Designing a minibinder for a LytR/AlgR family response regulator

The binder covers a patch of strands and loops on a LytR/AlgR family response regulator transcription factor from Cytophagales. This surface mixes aromatic and aliphatic side chains with polar and charged ones.

The target sequence, possibly one domain of the protein: MKVAIHPGTRNSYSEFQLQSVARHLNLPDIVLPFWGQRRKIPAYRITWLEGKGNYTVVHFSDGSEMIVSLTLKKLEGRLPSEIFVRPHKKSIINLLYLQEIRTGKSVSICLANGNEIEVSRRKTTQFMKLVVAFQQEFLPLTMPYAMA

The starting design, a helical minibinder of 93 residues: SKREKEIEQHEKLKELLQKFLEGKNEEELKEAISQITSAVAKMEDVDKGVDAAVKLINAVQENPDFSDLEKLKELARKAIEEVEKVIEELKNQ

Backbone model:
């Protein structure tokens, strides 16, 4: 069984739409260590984070990656929980990029960039609750005439 | 097959590490690291070869002007050595 998160087929939101969501949700910038410096990155630029034990791969909306010498657990505490959820011990996803949830013998998700990510059985119920809550908040913010 | 894909990924990583060793200027060195980072990011499992490549990536991120290039190149040589060991192990399974 599939649950579509966004109407129709979408690969990405415009920069203006992402900035509008960030403003309405009061999302902080994410501070990451980069090239011996601390960089502030808008939260909507991160699509998902992939844990590799003692390091994390940060995936960006432009298709680039960064490797950070921090665990996924440590990074989770630095991410706004309004849009970042952890459906699996190895994955944190940005709900702005969630395109589809697939159900059957196991649950997985598809991000707008085509990645398929597993949802652990223990986390399925709570994950679905967070998705529903996000859709209720997110849909009005991205449909300006529906919000007027 | 899964093993064949894993071998191909390690062969590509080795090629990119060698590209770093052959870099003639800062632009070429940065490009090689970017390609190494992307290759590592796509590898599903972590082994000693991948870990060694990550150590190089981290060292470059901490020293982005390449002022200690010989230490960075030694890390790359170690990474090539470890990747070669993994390739041999995969081929002998």

All structures and changes in binding described here are predicted, not measured. Each variant is made from, and compared with, the best design so far, called the parent sequence. Edits are always to the binder.

Problem: What happens with V40→M in helix 2, M43→F in the following loop and E62→L in helix 3?

Solution: The variant is predicted to bind much worse. In the parent sequence, V40 rests against target I67, the backbone of M43 hydrogen-bonds to target K52, and E62 has no lasting contact. The variant cannot be placed reliably. Larger side chains may crowd the interface, but no single edit can be blamed.

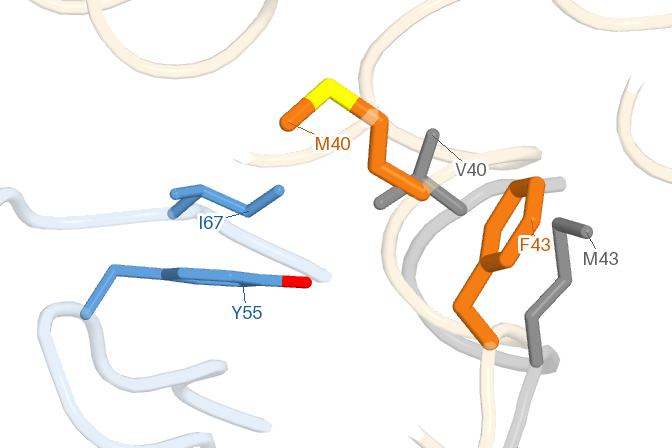
V40→M and M43→F near target Y55 and I67, with old side chains gray, new ones orange and target residues blue. Only one of the repeated predictions is pictured each time, with dashes for its possible hydrogen bonds; a bond that most other predictions lack is treated as absent in the text.

Problem: How does N58→H in helix 3 fare?

Solution: Predicted binding is about unchanged, so the parent sequence stays. Histidine keeps asparagine's hydrogen bond to target S69 and adds packing against target I67 and S69. However, binder E44 loses its backbone hydrogen bond to target K52, which may offset the gain.

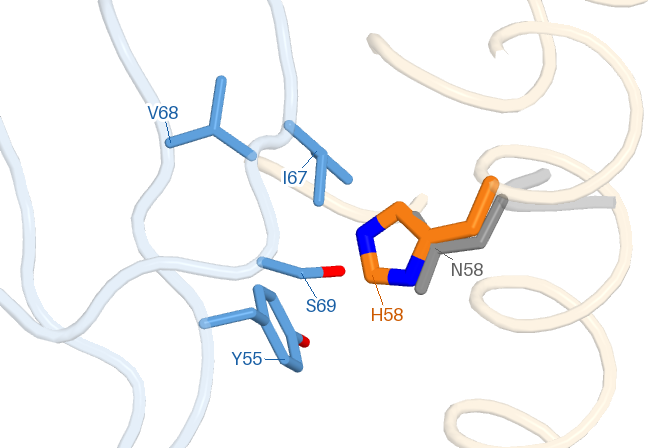
N58→H with target Y55, I67, V68 and S69.

Problem: What about V40→Y in helix 2, with V60→P and E62→K in helix 3?

Solution: These edits are predicted to diminish binding sharply. The two valines originally touch target I67 and W35, respectively, and the variant has no dependable pose. Tyrosine may be too bulky, and proline, which lacks a backbone NH, may disrupt the helix.

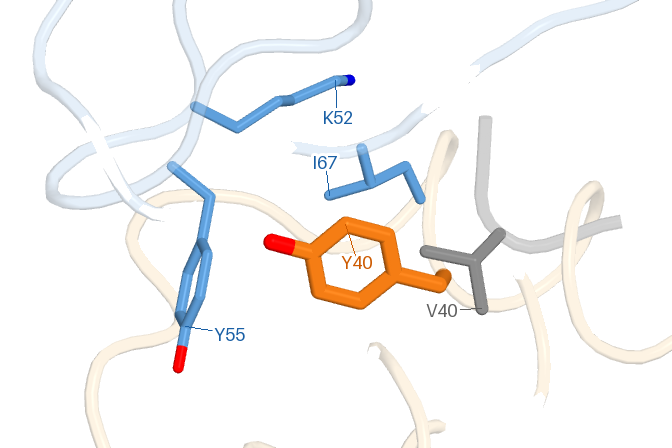
V40→Y with target K52, Y55 and I67.

Problem: What follows from A41→I in helix 2, E62→K in helix 3 and P64→L in the loop beyond?

Solution: The variant underperforms in silico. Isoleucine keeps alanine's contacts with target V57 and E65 and also reaches target I67. Leucine keeps proline's contact with target W35 and adds target G36, while position 62 stays unengaged. These contacts do not explain the decline, though losing proline's rigidity might contribute.

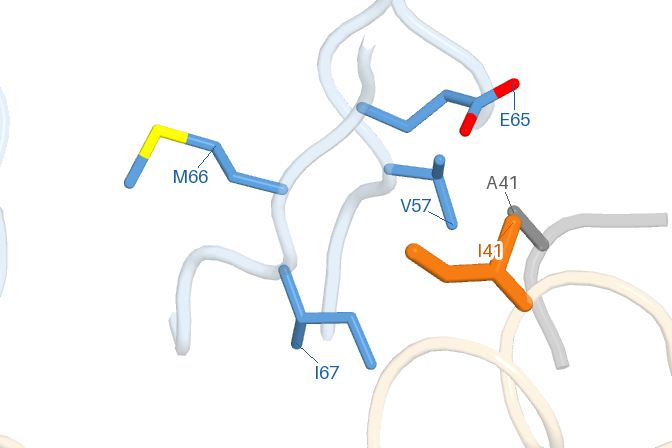
A41→I with target V57, E65, M66 and I67.

Problem: How do A41→D in helix 2 and the loop edits V46→Y and P64→H perform?

Solution: By the model, this variant is far less likely to bind, and its placement is uncertain. Aspartate puts a negative charge where alanine meets target V57 and E65, a plausible clash with both. Larger rings also replace V46, which lies against target K52 and Y55, and P64, against target W35.

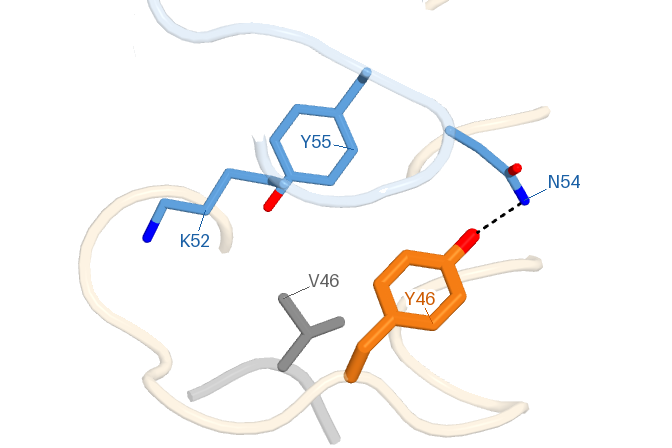
V46→Y with target K52, N54 and Y55.

Problem: What is the effect of S38→G in helix 2, V54→A in helix 3 and P64→S in a loop?

Solution: The combination is predicted to diminish binding. S38 only grazes target E65, but V54 sits against target Y55 and P64 against target W35. No reliable pose emerges. Smaller side chains probably cover those rings less well, and glycine may loosen the helix.

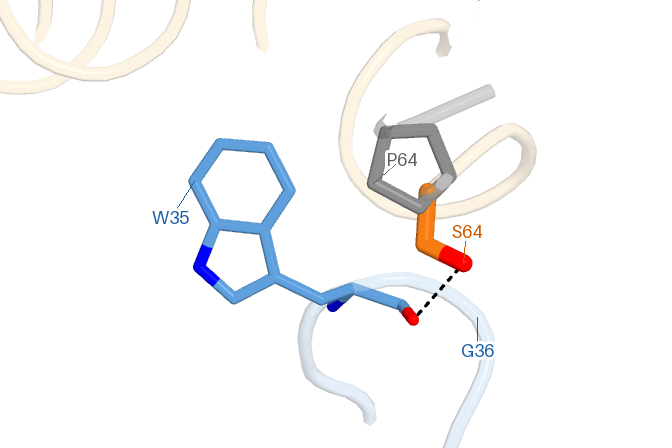
P64→S with target W35 and G36.

Problem: And A41→E in helix 2, with E44→A and P64→A in the loops?

Solution: The variant underperforms badly in silico and finds no convincing pose. Again an acid goes in beside target E65, and the proline against target W35 is removed. E44 bonds to target K52 through its backbone, which alanine could also do, so the other edits are likelier suspects.

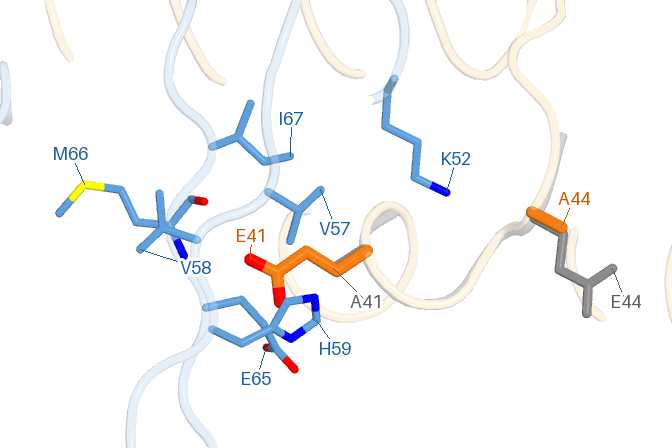
A41→E and E44→A laid onto the earlier pose, with target K52, V57, E65 and I67 among the residues drawn.

Problem: What comes of S38→Y in helix 2, M43→N in the next loop and Q61→L in helix 3?

Solution: Binding is predicted to be much worse, with no trustworthy pose. In the parent sequence, S38 brushes target E65 and M43 bonds through its backbone to target K52. Q61 pairs backbone to backbone with target G36 and also hydrogen-bonds to the backbone of target I67. Leucine's side chain cannot hydrogen-bond, which may be part of the cost.

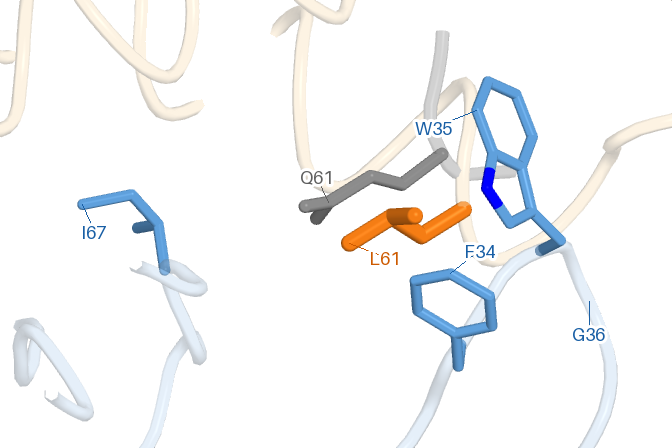
Q61→L with target F34, W35, G36 and I67.

Problem: What does V40→E in helix 2 do alone?

Solution: It is predicted to diminish binding greatly. Valine's contact with target I67 gives way to a complex that cannot be modelled with confidence. A charged carboxylate probably suits this nonpolar spot poorly. Together with the methionine and tyrosine variants, this suggests a need for a compact hydrophobic residue.

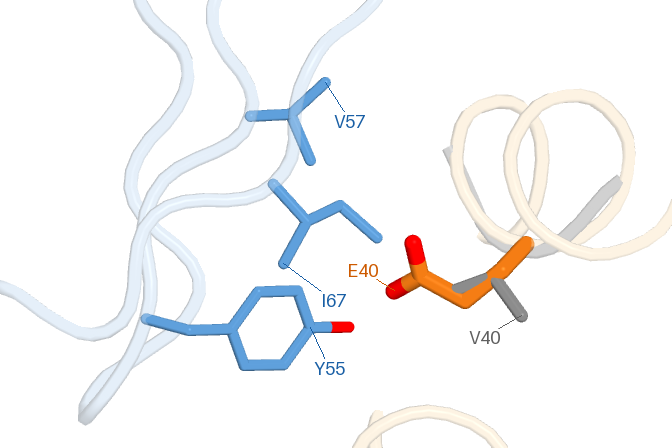
V40→E laid onto the earlier pose, with target Y55, V57 and I67.

Problem: What about E26→K in helix 2?

Solution: The variant performs about the same in silico and is not kept. Neither residue touches the target consistently in this pose, which probably explains why reversing the charge matters so little.

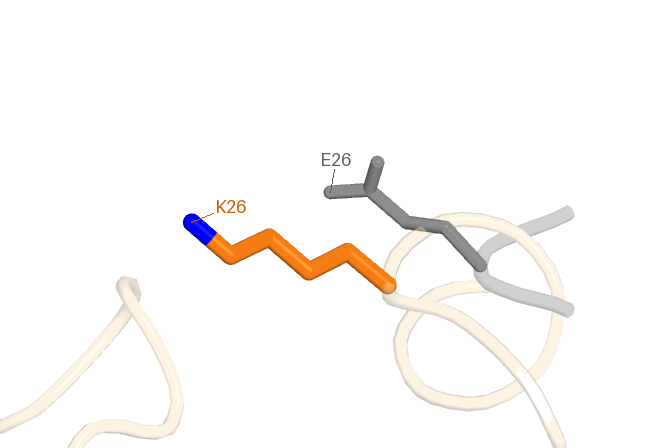
E26→K, with no target residue close enough to be drawn.

Problem: How does E62→L in helix 3 behave by itself?

Solution: Predicted binding hardly changes, and the parent sequence stands. Glutamate has no steady partner, and leucine merely skims target G36. The first variant's large loss therefore probably owes more to its edits at positions 40 and 43.

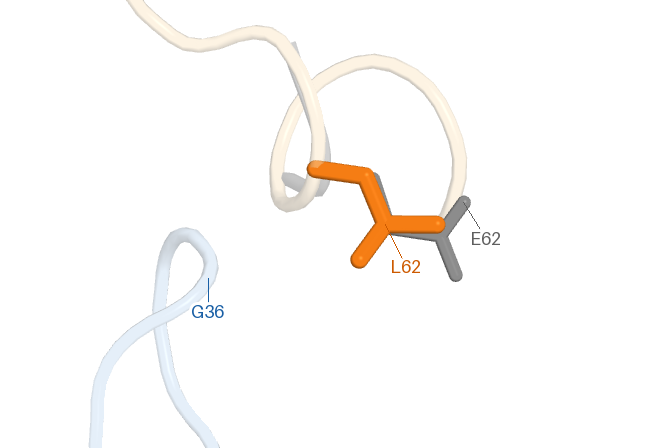
E62→L with target G36.

Problem: What happens with N58→T in helix 3?

Solution: This edit is predicted to boost binding, and the variant becomes the parent sequence. Asparagine's hydrogen bond to target S69 fades to a light touch, but binder I33 now meets target W35 and binder I57 meets target I67. Threonine, shorter than asparagine or histidine, may let the helices settle closer to those hydrophobic residues.

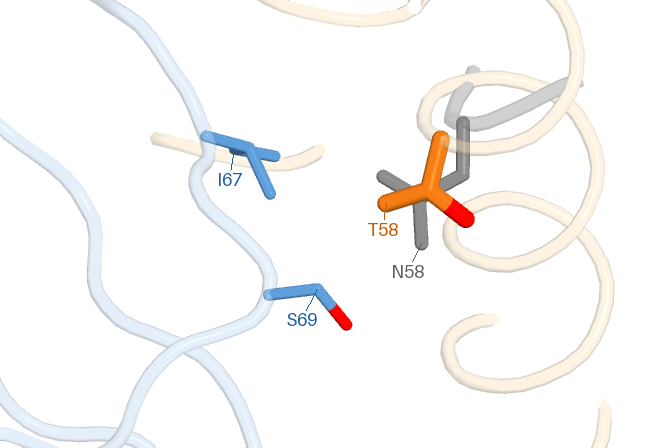
N58→T with target I67 and S69.

Problem: How do I33→Y in helix 2 and the loop edits V46→R and F66→K fare?

Solution: The variant is predicted to bind better, and all three edits carry forward. Tyrosine keeps isoleucine's contact with target W35, whereas lysine gives up phenylalanine's faint one. Valine simply rests against target K52 and Y55; arginine still lies along Y55 and hydrogen-bonds to target N54 and the K52 backbone.

The pose shifts, bringing binder F20, L29 and a hydrogen-bonding E26 onto target W35. Binder T37 loses its packing against target I67, and binder M43 and Q61 lose backbone bonds to target K52 and G36. The new contacts seem to outweigh these losses, though no edit can be credited alone.

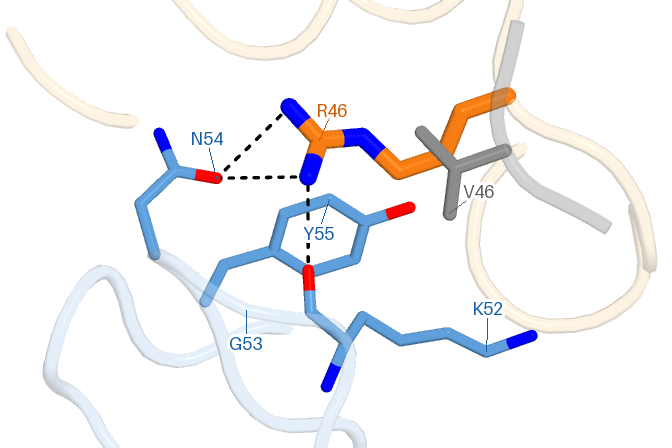
V46→R with target K52, G53, N54 and Y55.

Problem: What results from E26→F and A41→G in helix 2, with M43→W in the loop?

Solution: The model makes this variant much less likely to bind. Phenylalanine touches target W35 and G36 but cannot keep glutamate's hydrogen bond to W35. Glycine nearly abandons alanine's packing against target V57 and I67, and binder P64 leaves target Q37. New hydrogen bonds, from the W43 backbone to target K52 and from binder S67 to target W35, apparently do not compensate.

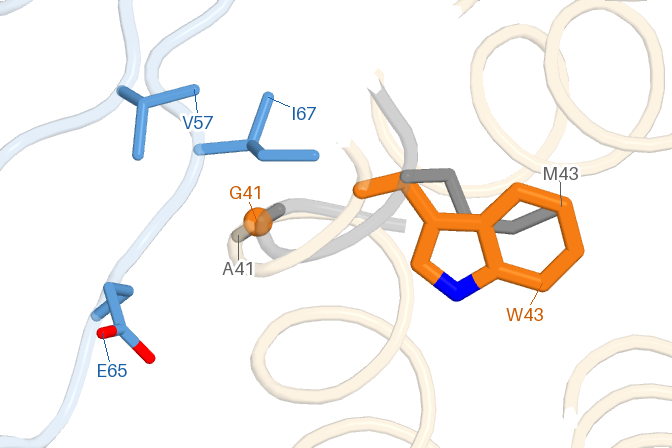
A41→G and M43→W with target V57, E65 and I67.

Problem: What about A41→L in helix 2, V54→H in helix 3 and P64→A in a loop?

Solution: The variant is predicted to bind far worse and has no well-defined pose. In the parent sequence, A41 fits against target V57 and I67, and V54 against target Y55. P64 touches target Q37 and R38 and shares a backbone hydrogen bond with target G36. Crowding at the first two positions or a looser loop could be responsible.

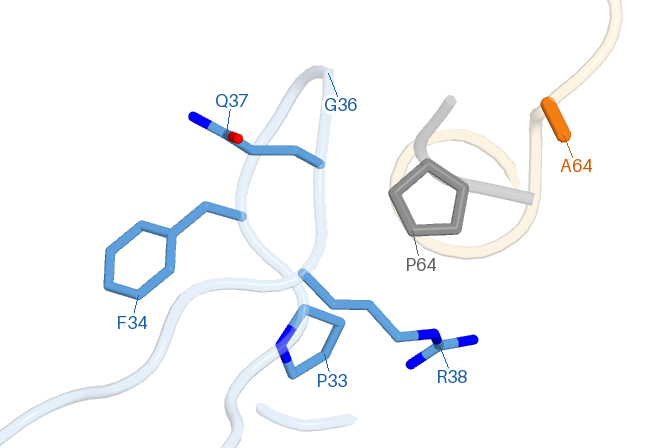
P64→A laid onto the earlier pose, with target P33, F34, G36, Q37 and R38.

Problem: How do T37→V in helix 2 and the loop edits D65→S and S67→P perform?

Solution: The variant outperforms the parent sequence in silico and replaces it. Threonine hardly reaches target I67, while valine, with a methyl in place of the hydroxyl, nestles against target M66 and I67. Proline meets target W35 where serine had no lasting contact, and binder L69 joins it. Position 65 remains peripheral. Binder A41 loses target V57 and binder P64 loses target Q37, but the added hydrophobic contacts plausibly matter more.

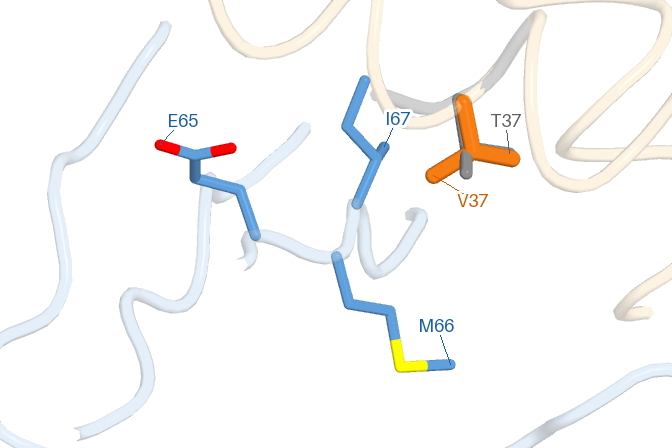
T37→V with target E65, M66 and I67.

Problem: What does the loop edit E44→D do?

Solution: It leaves predicted binding essentially level and is not adopted. Both residues hydrogen-bond to target K52 through the backbone, so side-chain length probably matters little.

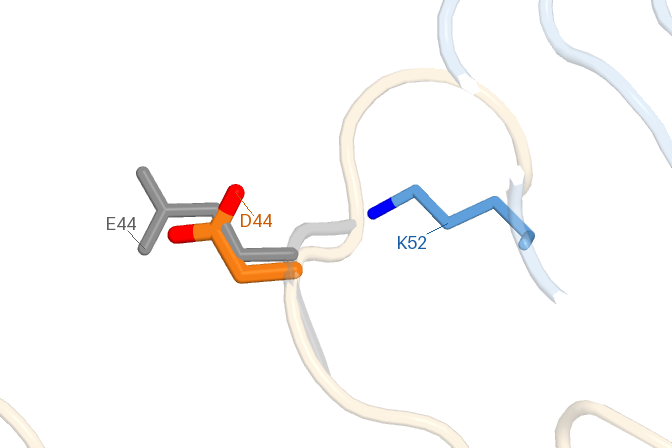
E44→D with target K52.

Problem: What follows from F20→P in helix 1, with E26→Y and K30→M in helix 2?

Solution: These edits are predicted to diminish binding severely. All three original residues touch target W35. Proline loses that contact, tyrosine barely keeps it and forfeits the hydrogen bond, and only methionine stays packed. The pose shifts, restoring some starting contacts, but binder L29 leaves target W35, A41 leaves target I67, and K42 loses its salt bridge to target E65. Opening the enclosure around W35 is a likely cause.

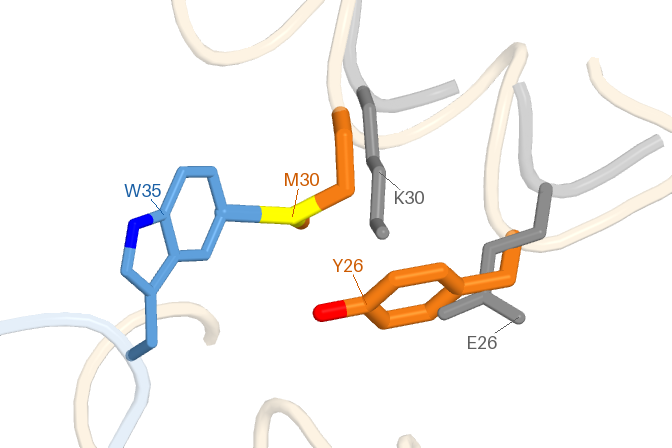
K30→M and E26→Y with target W35, the old binder laid onto the new pose.

The best design carries I33→Y, T37→V, V46→R, N58→T, D65→S, F66→K and S67→P. It is predicted to bind far better than the starting design, with a confidently modelled interface.

Its sequence: SKREKEIEQHEKLKELLQKFLEGKNEEELKEAYSQIVSAVAKMEDRDKGVDAAVKLITAVQENPSKPDLEKLKELARKAIEEVEKVIEELKNQ

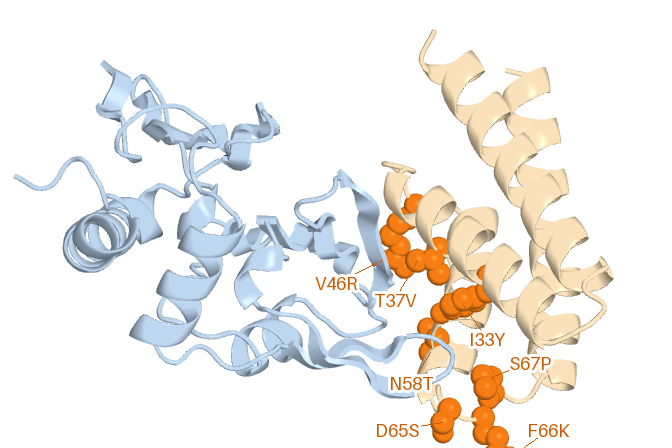
The final complex, with the target pale blue, the binder pale orange and side chains that differ from the start as orange spheres.

The predictions favor a binder that surrounds target W35 with nonpolar surface. Binder F20, L29, K30, Y33, V60, P67, L69 and L72 supply it, and E26 adds a hydrogen bond. Around target I67, they favor compact hydrophobic residues: binder V37, V40, A41 and I57.

Target Y55 is covered by binder V54 and R46, whose long side chain can pack while its polar tip hydrogen-bonds nearby. Small, polar T58 suits target S69, bonding to it in the final model. Binder Q61 bonds to the backbone of target I67 and S69, and binder K42 pairs with target E65. The backbones of binder E44 and P64 hold target K52 and G36, respectively.

The clearest thing to avoid is a negative charge at binder position 40. The predictions also disfavor bulk there, replacing A41, V54 or P64, putting proline into the contacting helices, and trading E26 for an aromatic residue once it meets target W35. These latter cautions are less certain, because each comes from variants with several edits.